The target was a DUF5753 domain-containing protein from Actinomadura, possibly just one domain of it. Its site combined a largely hydrophobic stretch of strands with neighbouring helices and loops rich in charged residues.

Target sequence: MASLEEDAAEIRNFEPSIVPGLLQIPDYARKIIAIGSAKHPRDVEALVDFRMSRQRVLNQPNPPRFVPIIAEAVLHNQVGRDPRILRAQVLRLAEVARFDHVELCILPKMASEYLALTTSYALLSLRPPGRLTASVVDQITGSIFVEDEAKVAVHEKTFELLLSATLSRSASLRLIERVASQT

Starting minibinder, 72 residues: DEKDYDERVREVLREFKKVFGEFPSNFFSAVDVIFLLYEFIQAFENNKSPEEVVKEFRKELNDALPDALRNS

This is the structural model for those sequences.
Amino acid sequence: MASLEEDAAEIRNFEPSIVPGLLQIPDYARKIIAIGSAKHPRDVEALVDFRMSRQRVLNQPNPPRFVPIIAEAVLHNQVGRDPRILRAQVLRLAEVARFDHVELCILPKMASEYLALTTSYALLSLRPPGRLTASVVDQITGSIFVEDEAKVAVHEKTFELLLSATLSRSASLRLIERVASQT
Amino acid sequence: DEKDYDERVREVLREFKKVFGEFPSNFFSAVDVIFLLYEFIQAFENNKSPEEVVKEFRKELNDALPDALRNS
């Protein structure tokens, strides 16, 4: 689908420790958000609702191409002392990995040294005619926008390196399905 | 035209950062922010007025805040 990939907006996302936010089920998102917050449970639910609302972008007409790279360990990292949450989350990953516009790639345990390259981040590349790409990086103190062309190019090259170490899309799906069947 | 489009998008990015800066910076993660930015750009490209786009995104960000801070 070269022409679709060239004409569509693209979101690239690297997640070394958690499921990409765009792919999180509500129960999973709730547990992850709660870990990072000493706030009232109501505040957690509002942010969960906000995150779930953003996922509509993947189901809209003419959705962006989405390229999540997920570290293999994420498929096994329990959340909330309830193994049913992770199982449901992995089943959701198997479902979305089949979407034509989703290129989900697992960074396998054998390639774990690549986790040293960076932290969680996302890149947004716009639809033609523009060529602009913006990056957002999570840090302890908050999200940081990166829009300087030279710095964005480093983020893009890093993503290419990570992607080069991943399983293929089809092998990634088979791994996800195997994990889902074992849990 | 590619250069003109890129300049328009840079202006949209600046407006997005101004609106987003009105809210607690550590409340939202990168995954939330990149999707908001994408939606903001789409709204702008669909010929909505800048004022309407900003109003809609302020509402979405406000609705994600704790009840105690909402509508204040």
């Amino acid at each position: 689908m070269a022409s679709l990939e060239e004409d569509a907006a693209e979101i690239r996302n690297f997640e070394p420790s958690i499921v990409p936010g765009l792919l999180q089920i509500p129960d999973y998102a709730r547990k992850i958000i709660a870990i990072g917050s000493a706030k009232h449970p109501r505040d957690v639910e509002a942010l969960v609702d906000f995150r779930m609302s953003r996922q509509r972008v993947l189901n809209q007409p003419n959705p962006p191409r989405f390229v999540p790279i997920i570290a293999e360990a994420v498929l096994h990292n329990q959340v909330g002392r309830d193994p049913r949450i992770l199982r449901a989350q992995v089943l959701r990953l198997a479902e979305v990995a089949r979407f034509d516009h989703v290129e989900l790639c697992i960074l396998p345990k054998m390639a774990s040294e690549y986790l040293a390259l960076t932290t969680s981040y996302a890149l947004l590349s716009l639809r033609p005619p523009g060529r602009l790409t913006a990056s957002v990086v999570d840090q302890i103190t908050g999200s940081i926008f990166v829009e300087d062309e030279a710095k964005v190019a480093v983020h893009e090259k890093t993503f290419e390196l990570l992607l080069s170490a991943t399983l293929s899309r089809s092998a990634s799906l088979r791994l996800i399905e195997r994990v889902a069947s074992q849990t | 035209d590619e250069k003109d489009y890129d300049e328009r998008v840079r202006e949209v990015l600046r407006e997005f950062k101004k609106v987003f800066g009105e809210f607690p910076s550590n409340f939202f993660s990168a995954v939330d922010v990149i999707f908001l930015l994408y939606e903001f750009i789409q709204a702008f490209e669909n010929n909505k007025s800048p004022e309407e786009v900003v109003k809609e995104f302020r509402k979405e960000l406000n609705d994600a805040l704790p009840d105690a801070l909402r509508n204040s």

The binder laid its second helix across the site, with its first and third helices also making contact. All structures and binding outcomes here were predicted by computation, not measured. Each mutant was compared with the reference, the best design up to that point.

The first mutant, R10A, scored level with the reference. In the binder's first helix, Arg10 had rested on target Leu132 and formed a salt bridge with target Glu149. Alanine did neither, suggesting that these contacts were dispensable.

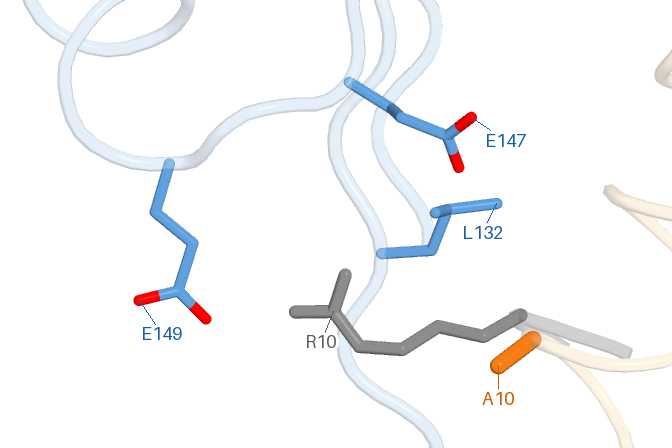
R10A is shown with the old side chain gray, the new one orange, and target Leu132, Glu147 and Glu149 blue. In every panel, a dashed line is a polar contact in that particular model; some don't hold up in repeat predictions, and the text doesn't count them.

F28Y+D63A left predicted affinity about the same. Binder loop residue 28 lost its packing against target Phe50 and its backbone hydrogen bond to target Ser143, but binder Phe27 and Leu61 met that phenylalanine instead, perhaps compensating. Binder Asp63 had only grazed the target.

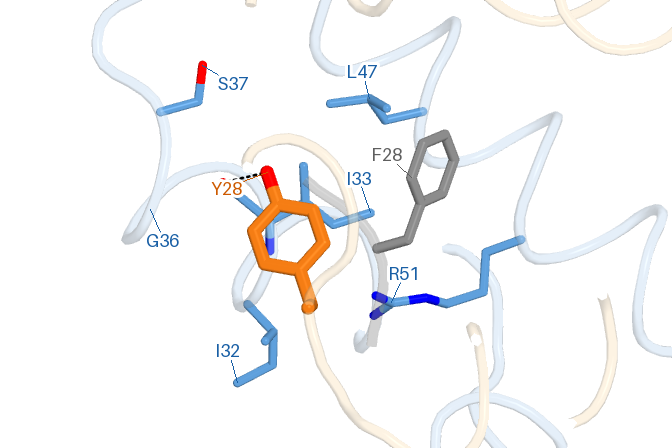
F28Y appears near target Gly36, Leu47 and Arg51, with the old binder superimposed on the new pose.

F28L+I34F+L37F+E39D was inferior by the score. The second helix's new phenylalanines retained the old contacts around target Leu124, while binder Leu28 lost the backbone bond to target Ser143. Binder Asp39 formed salt bridges with target Arg54 and Arg56 but no longer packed there. No single substitution could be blamed.

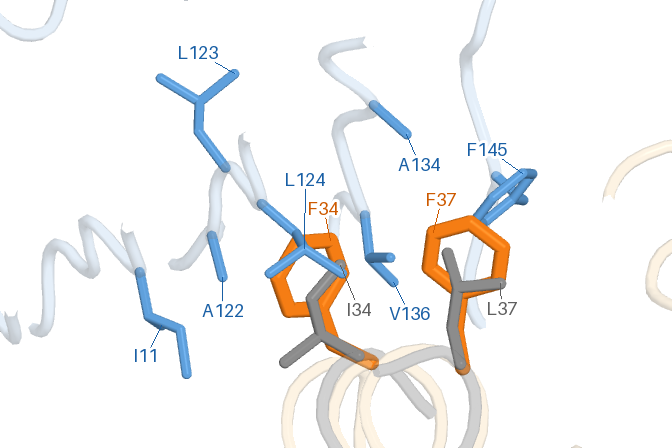
I34F and L37F face target Ile11, Leu124, Val136 and Phe145.

With A30V, the score hardly moved. Early in the binder's second helix, valine reached target Ser120, Tyr121 and Ala122 but gave up backbone hydrogen bonds to target Asp138 and Ser143, possibly an even trade.

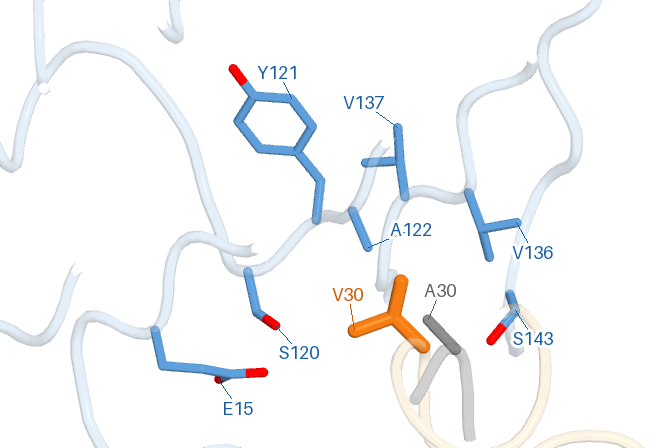
A30V sits among target Tyr121, Ala122 and Val136.

V9I+Q42M also scored alongside the reference. Binder Ile9 covered target Leu126 and Leu132 just as valine had, and binder Met42 lost only a glancing contact with target Gln60.

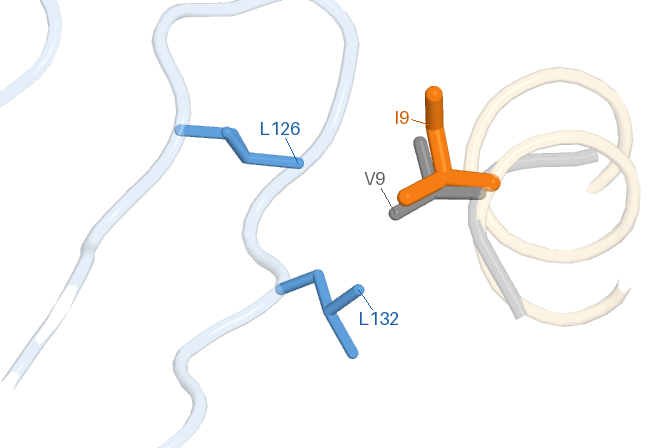
V9I is drawn beside target Leu126 and Leu132.

R10L+I34F+Y38W+P66Y scored below the reference. Binder Ile34 and Tyr38 had both nestled against target Leu124, so larger replacements may have crowded the strands. However, the mutant could not be placed reliably, leaving its contacts unknown.

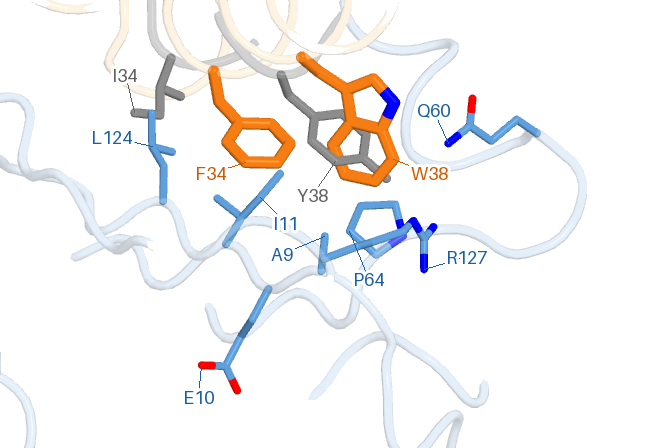
Y38W and I34F are shown with target Ala9, Ile11, Pro64 and Leu124.

N26Y+F35W made no appreciable difference to predicted binding. In the second helix, tryptophan kept target Ile11 and Leu22 and exchanged target Arg54 for Val57, Pro64 and Phe66. In the binder's loop, Tyr26 found no lasting partner.

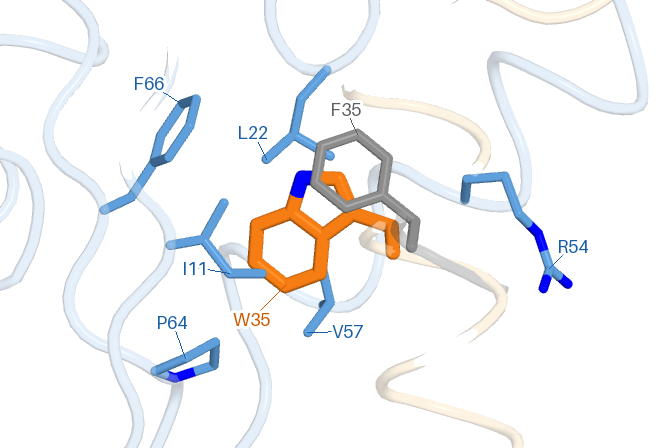
F35W is surrounded by target Ile11, Leu22, Val57 and Phe66.

R10Q was predicted to boost binding and became the reference. Glutamine dropped the salt bridge to target Glu149 and only brushed target Arg131 and Leu132, while binder Leu61 gained target Phe50. Alanine had produced similar changes without benefit, so the contacts did not explain the gain.

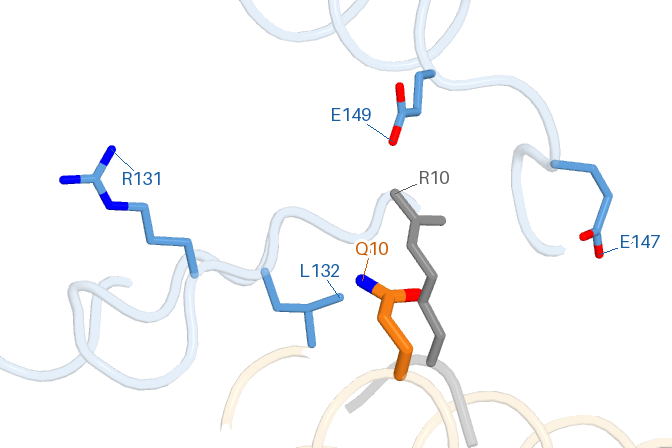
R10Q lies near target Arg131, Leu132 and Glu149.

For S25G+L36Y, predicted affinity was lower. Binder Gly25 preserved the backbone pairing with target Ser143, and binder Tyr36 stayed against target Phe50 and Arg54. Nearby, binder Asp32 lost its packing on that phenylalanine, hinting that the larger ring disturbed its neighbours.

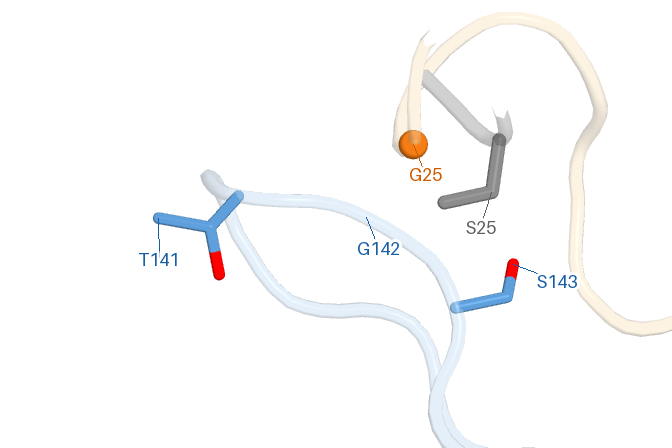
S25G is seen alongside target Thr141, Gly142 and Ser143.

D1M+F27Y+V31S+N71G was superior by the score, and all four substitutions were carried forward. Binder Phe27 had touched target Ser37 and Leu47. Tyrosine, with its added hydroxyl, hydrogen-bonded to the backbone of target Pro41 and lay against target His40, Arg42 and Leu47. Binder Asn26 also engaged that loop. Binder Ser31 loosened valine's contact with target Asn13, and binder positions 1 and 71 stayed off the interface. The loop contacts were a plausible cause, though F27Y was never tested alone.

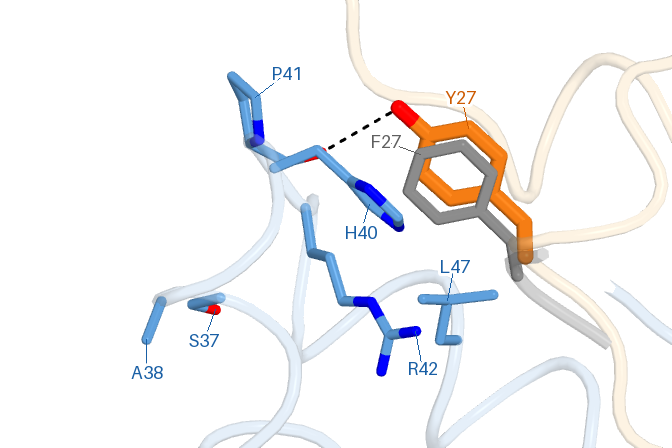
F27Y is shown with target His40, Pro41, Arg42 and Leu47.

F20I+N26D+S29D+P66K scored far below the new reference. Binder Asp29 gained a salt bridge to target Arg51 but sat near the like charge of target Asp138. Binder Asp26 lost hold of target His40 and Arg42, and the other two substitutions removed only faint contacts. Repulsion and a loosened loop may both have contributed.

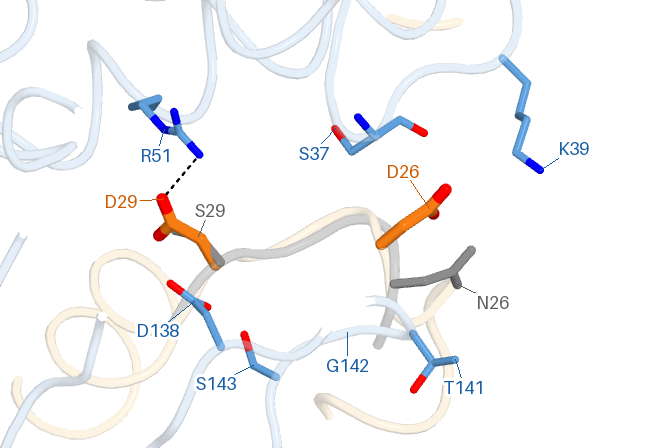
N26D and S29D appear with target Lys39, Arg51 and Asp138.

L36Y alone was predicted to diminish binding. Like leucine, tyrosine lay on target Phe50 and Arg54, yet binder Asn26 let go of target His40 and Arg42. Extra bulk in the middle of the second helix may have shifted the binder's seating.

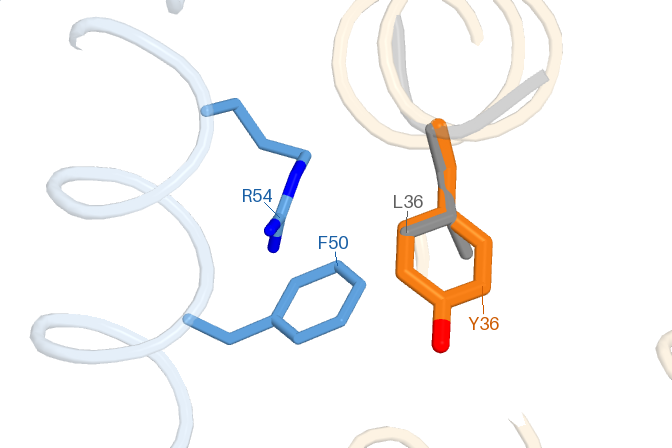
L36Y faces target Phe50 and Arg54.

Predicted affinity was far lower for E39L. Leucine could lean on target Arg54 but could not reproduce glutamate's salt bridge to it, and binder Asn26 also lost some of its loop contacts. This second-helix position apparently needed a negative charge opposite the basic target helix.

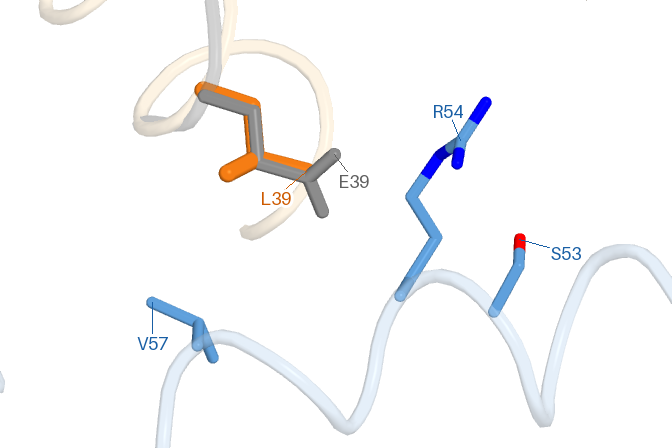
E39L is drawn with target Ser53, Arg54 and Val57.

V9A+S29T+L37E+Q42F was greatly inferior by the score. Binder Glu37 put a carboxylate against hydrophobic target Leu124 and Phe145, probably a costly place to shed water, and binder Ala9 scarcely reached target Leu126 and Leu132. Binder Thr29 remained peripheral, while binder Phe42 settled on target Gln60. Their effects could not be separated.

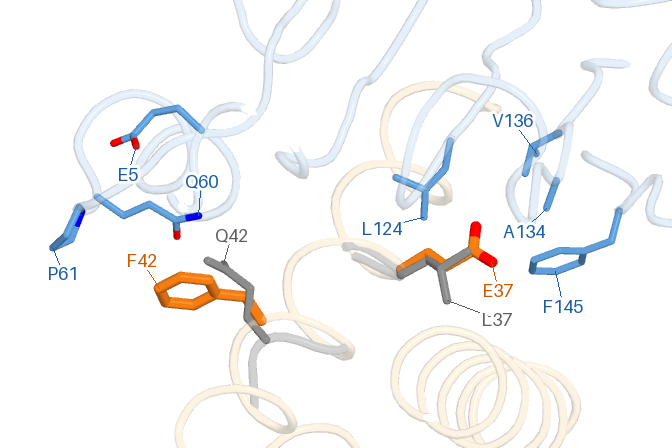
L37E and Q42F are shown with target Gln60, Leu124 and Phe145.

N26D+F35G scored above the reference and replaced it. Binder Asp26 kept the hydrogen bond and packing with target His40, though not the backbone bond to target Arg42. Glycine surrendered the ring's hydrophobic contacts, including target Ile11, Leu22 and Phe66, but binder Ser31 now hydrogen-bonded to the backbone of target Gly21 and Leu22. Removing bulk may have let the helix settle better, although neither substitution was isolated.

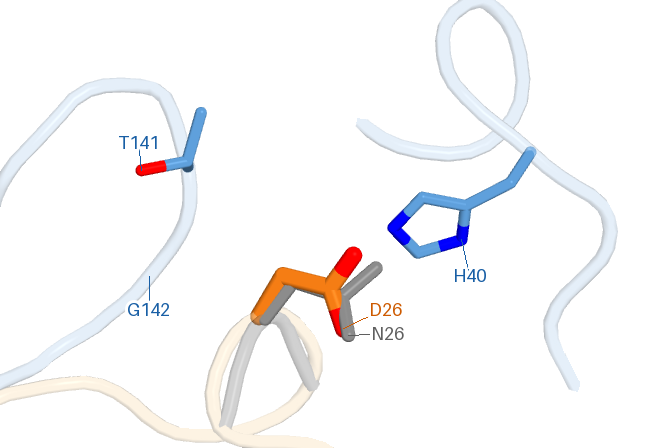
N26D sits near target His40, Thr141 and Gly142.

Y5F+A30S+I34M+E39V was predicted to diminish binding sharply. Binder Met34 matched isoleucine's contacts and binder Ser30 added hydrogen bonds, but binder Phe5 withdrew from target Leu4. Binder Val39 forfeited salt bridges to target Arg54 and Arg56, a likely contributor given the E39L result.

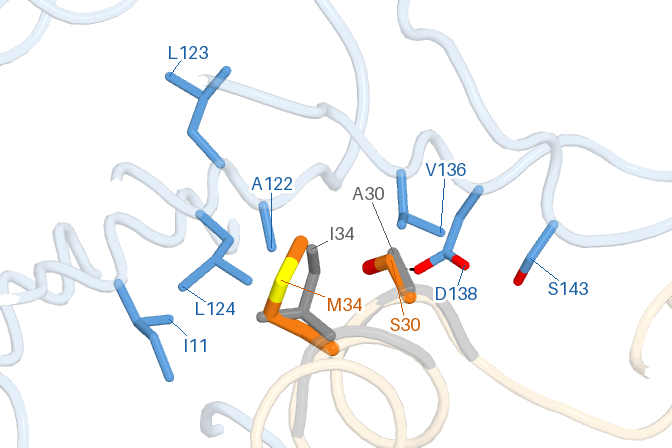
I34M and A30S face target Ile11, Leu124, Val136 and Asp138.

D6E+F28L also scored far below the reference. Binder position 6 remained marginal, and binder Leu28 kept its contacts with target Phe50 and Ser143. However, binder Ser25 lost its backbone pairing with that serine, and binder Asp26 left target His40. The aromatic ring may have braced the binder's loop.

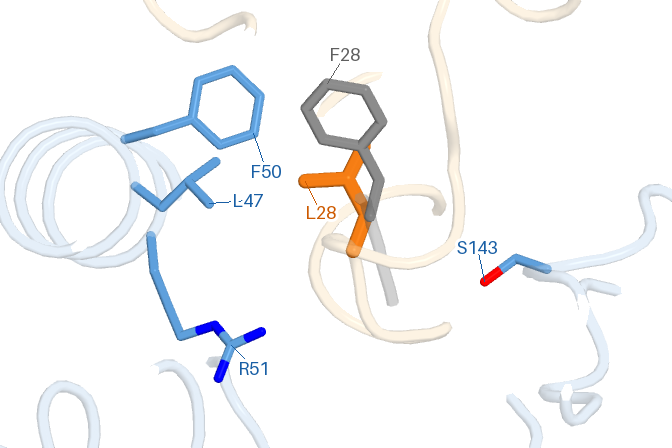
F28L appears among target Leu47, Phe50, Arg51 and Ser143.

G35A+L36N gave lower predicted affinity. Binder Ala35 reached target Val57, and binder Asn36 kept leucine's partners while hydrogen-bonding to target Arg54. Yet binder Tyr27 and Ser31 lost bonds to target Pro41 and Leu22, respectively. Either the added methyl or a polar amide against target Phe50 could have been responsible.

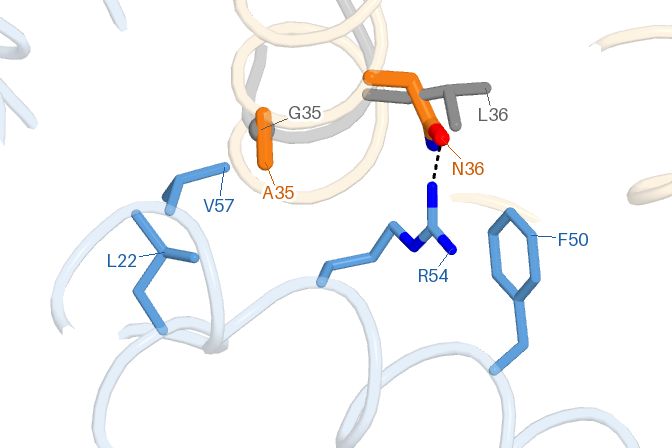
L36N and G35A are drawn with target Leu22, Phe50, Arg54 and Val57.

The best design overall therefore carried D1M+R10Q+N26D+F27Y+V31S+F35G+N71G. It scored far above the start, and its interface was predicted with confidence.

Final sequence: MEKDYDERVQEVLREFKKVFGEFPSDYFSASDVIGLLYEFIQAFENNKSPEEVVKEFRKELNDALPDALRGS

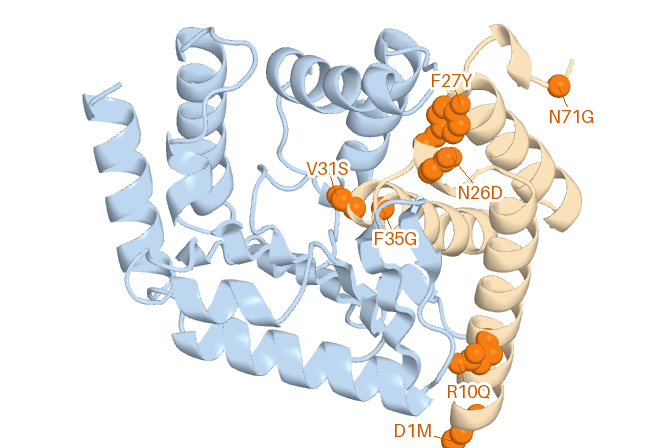
The whole final complex shows the target in pale blue, the binder in pale orange, and side chains that differ from the start as orange spheres.

The predictions favored a binder whose second helix presented hydrophobic Val33, Ile34, Leu37 and Tyr38 to the target's strands, supported by Val9 and Phe16 from its first helix. Against target Phe50, they favored binder Phe28 and Leu36. Acidic binder residues complemented the target's arginines, with Asp32 facing target Arg51, and Glu39 and Glu60 facing target Arg54 and Arg56. Glutamine was preferred at binder position 10. Binder Asp26 and Tyr27 against the target's His40 loop, and small residues at binder positions 31 and 35, were favored in combination with other substitutions.

The clearest things to avoid, by these predictions, were a hydrophobic replacement for binder Glu39 and tyrosine at binder position 36. With less certainty, since they came in groups, the predictions also disfavored leucine at binder position 28, phenylalanine at 34, and acids at 29 or 37.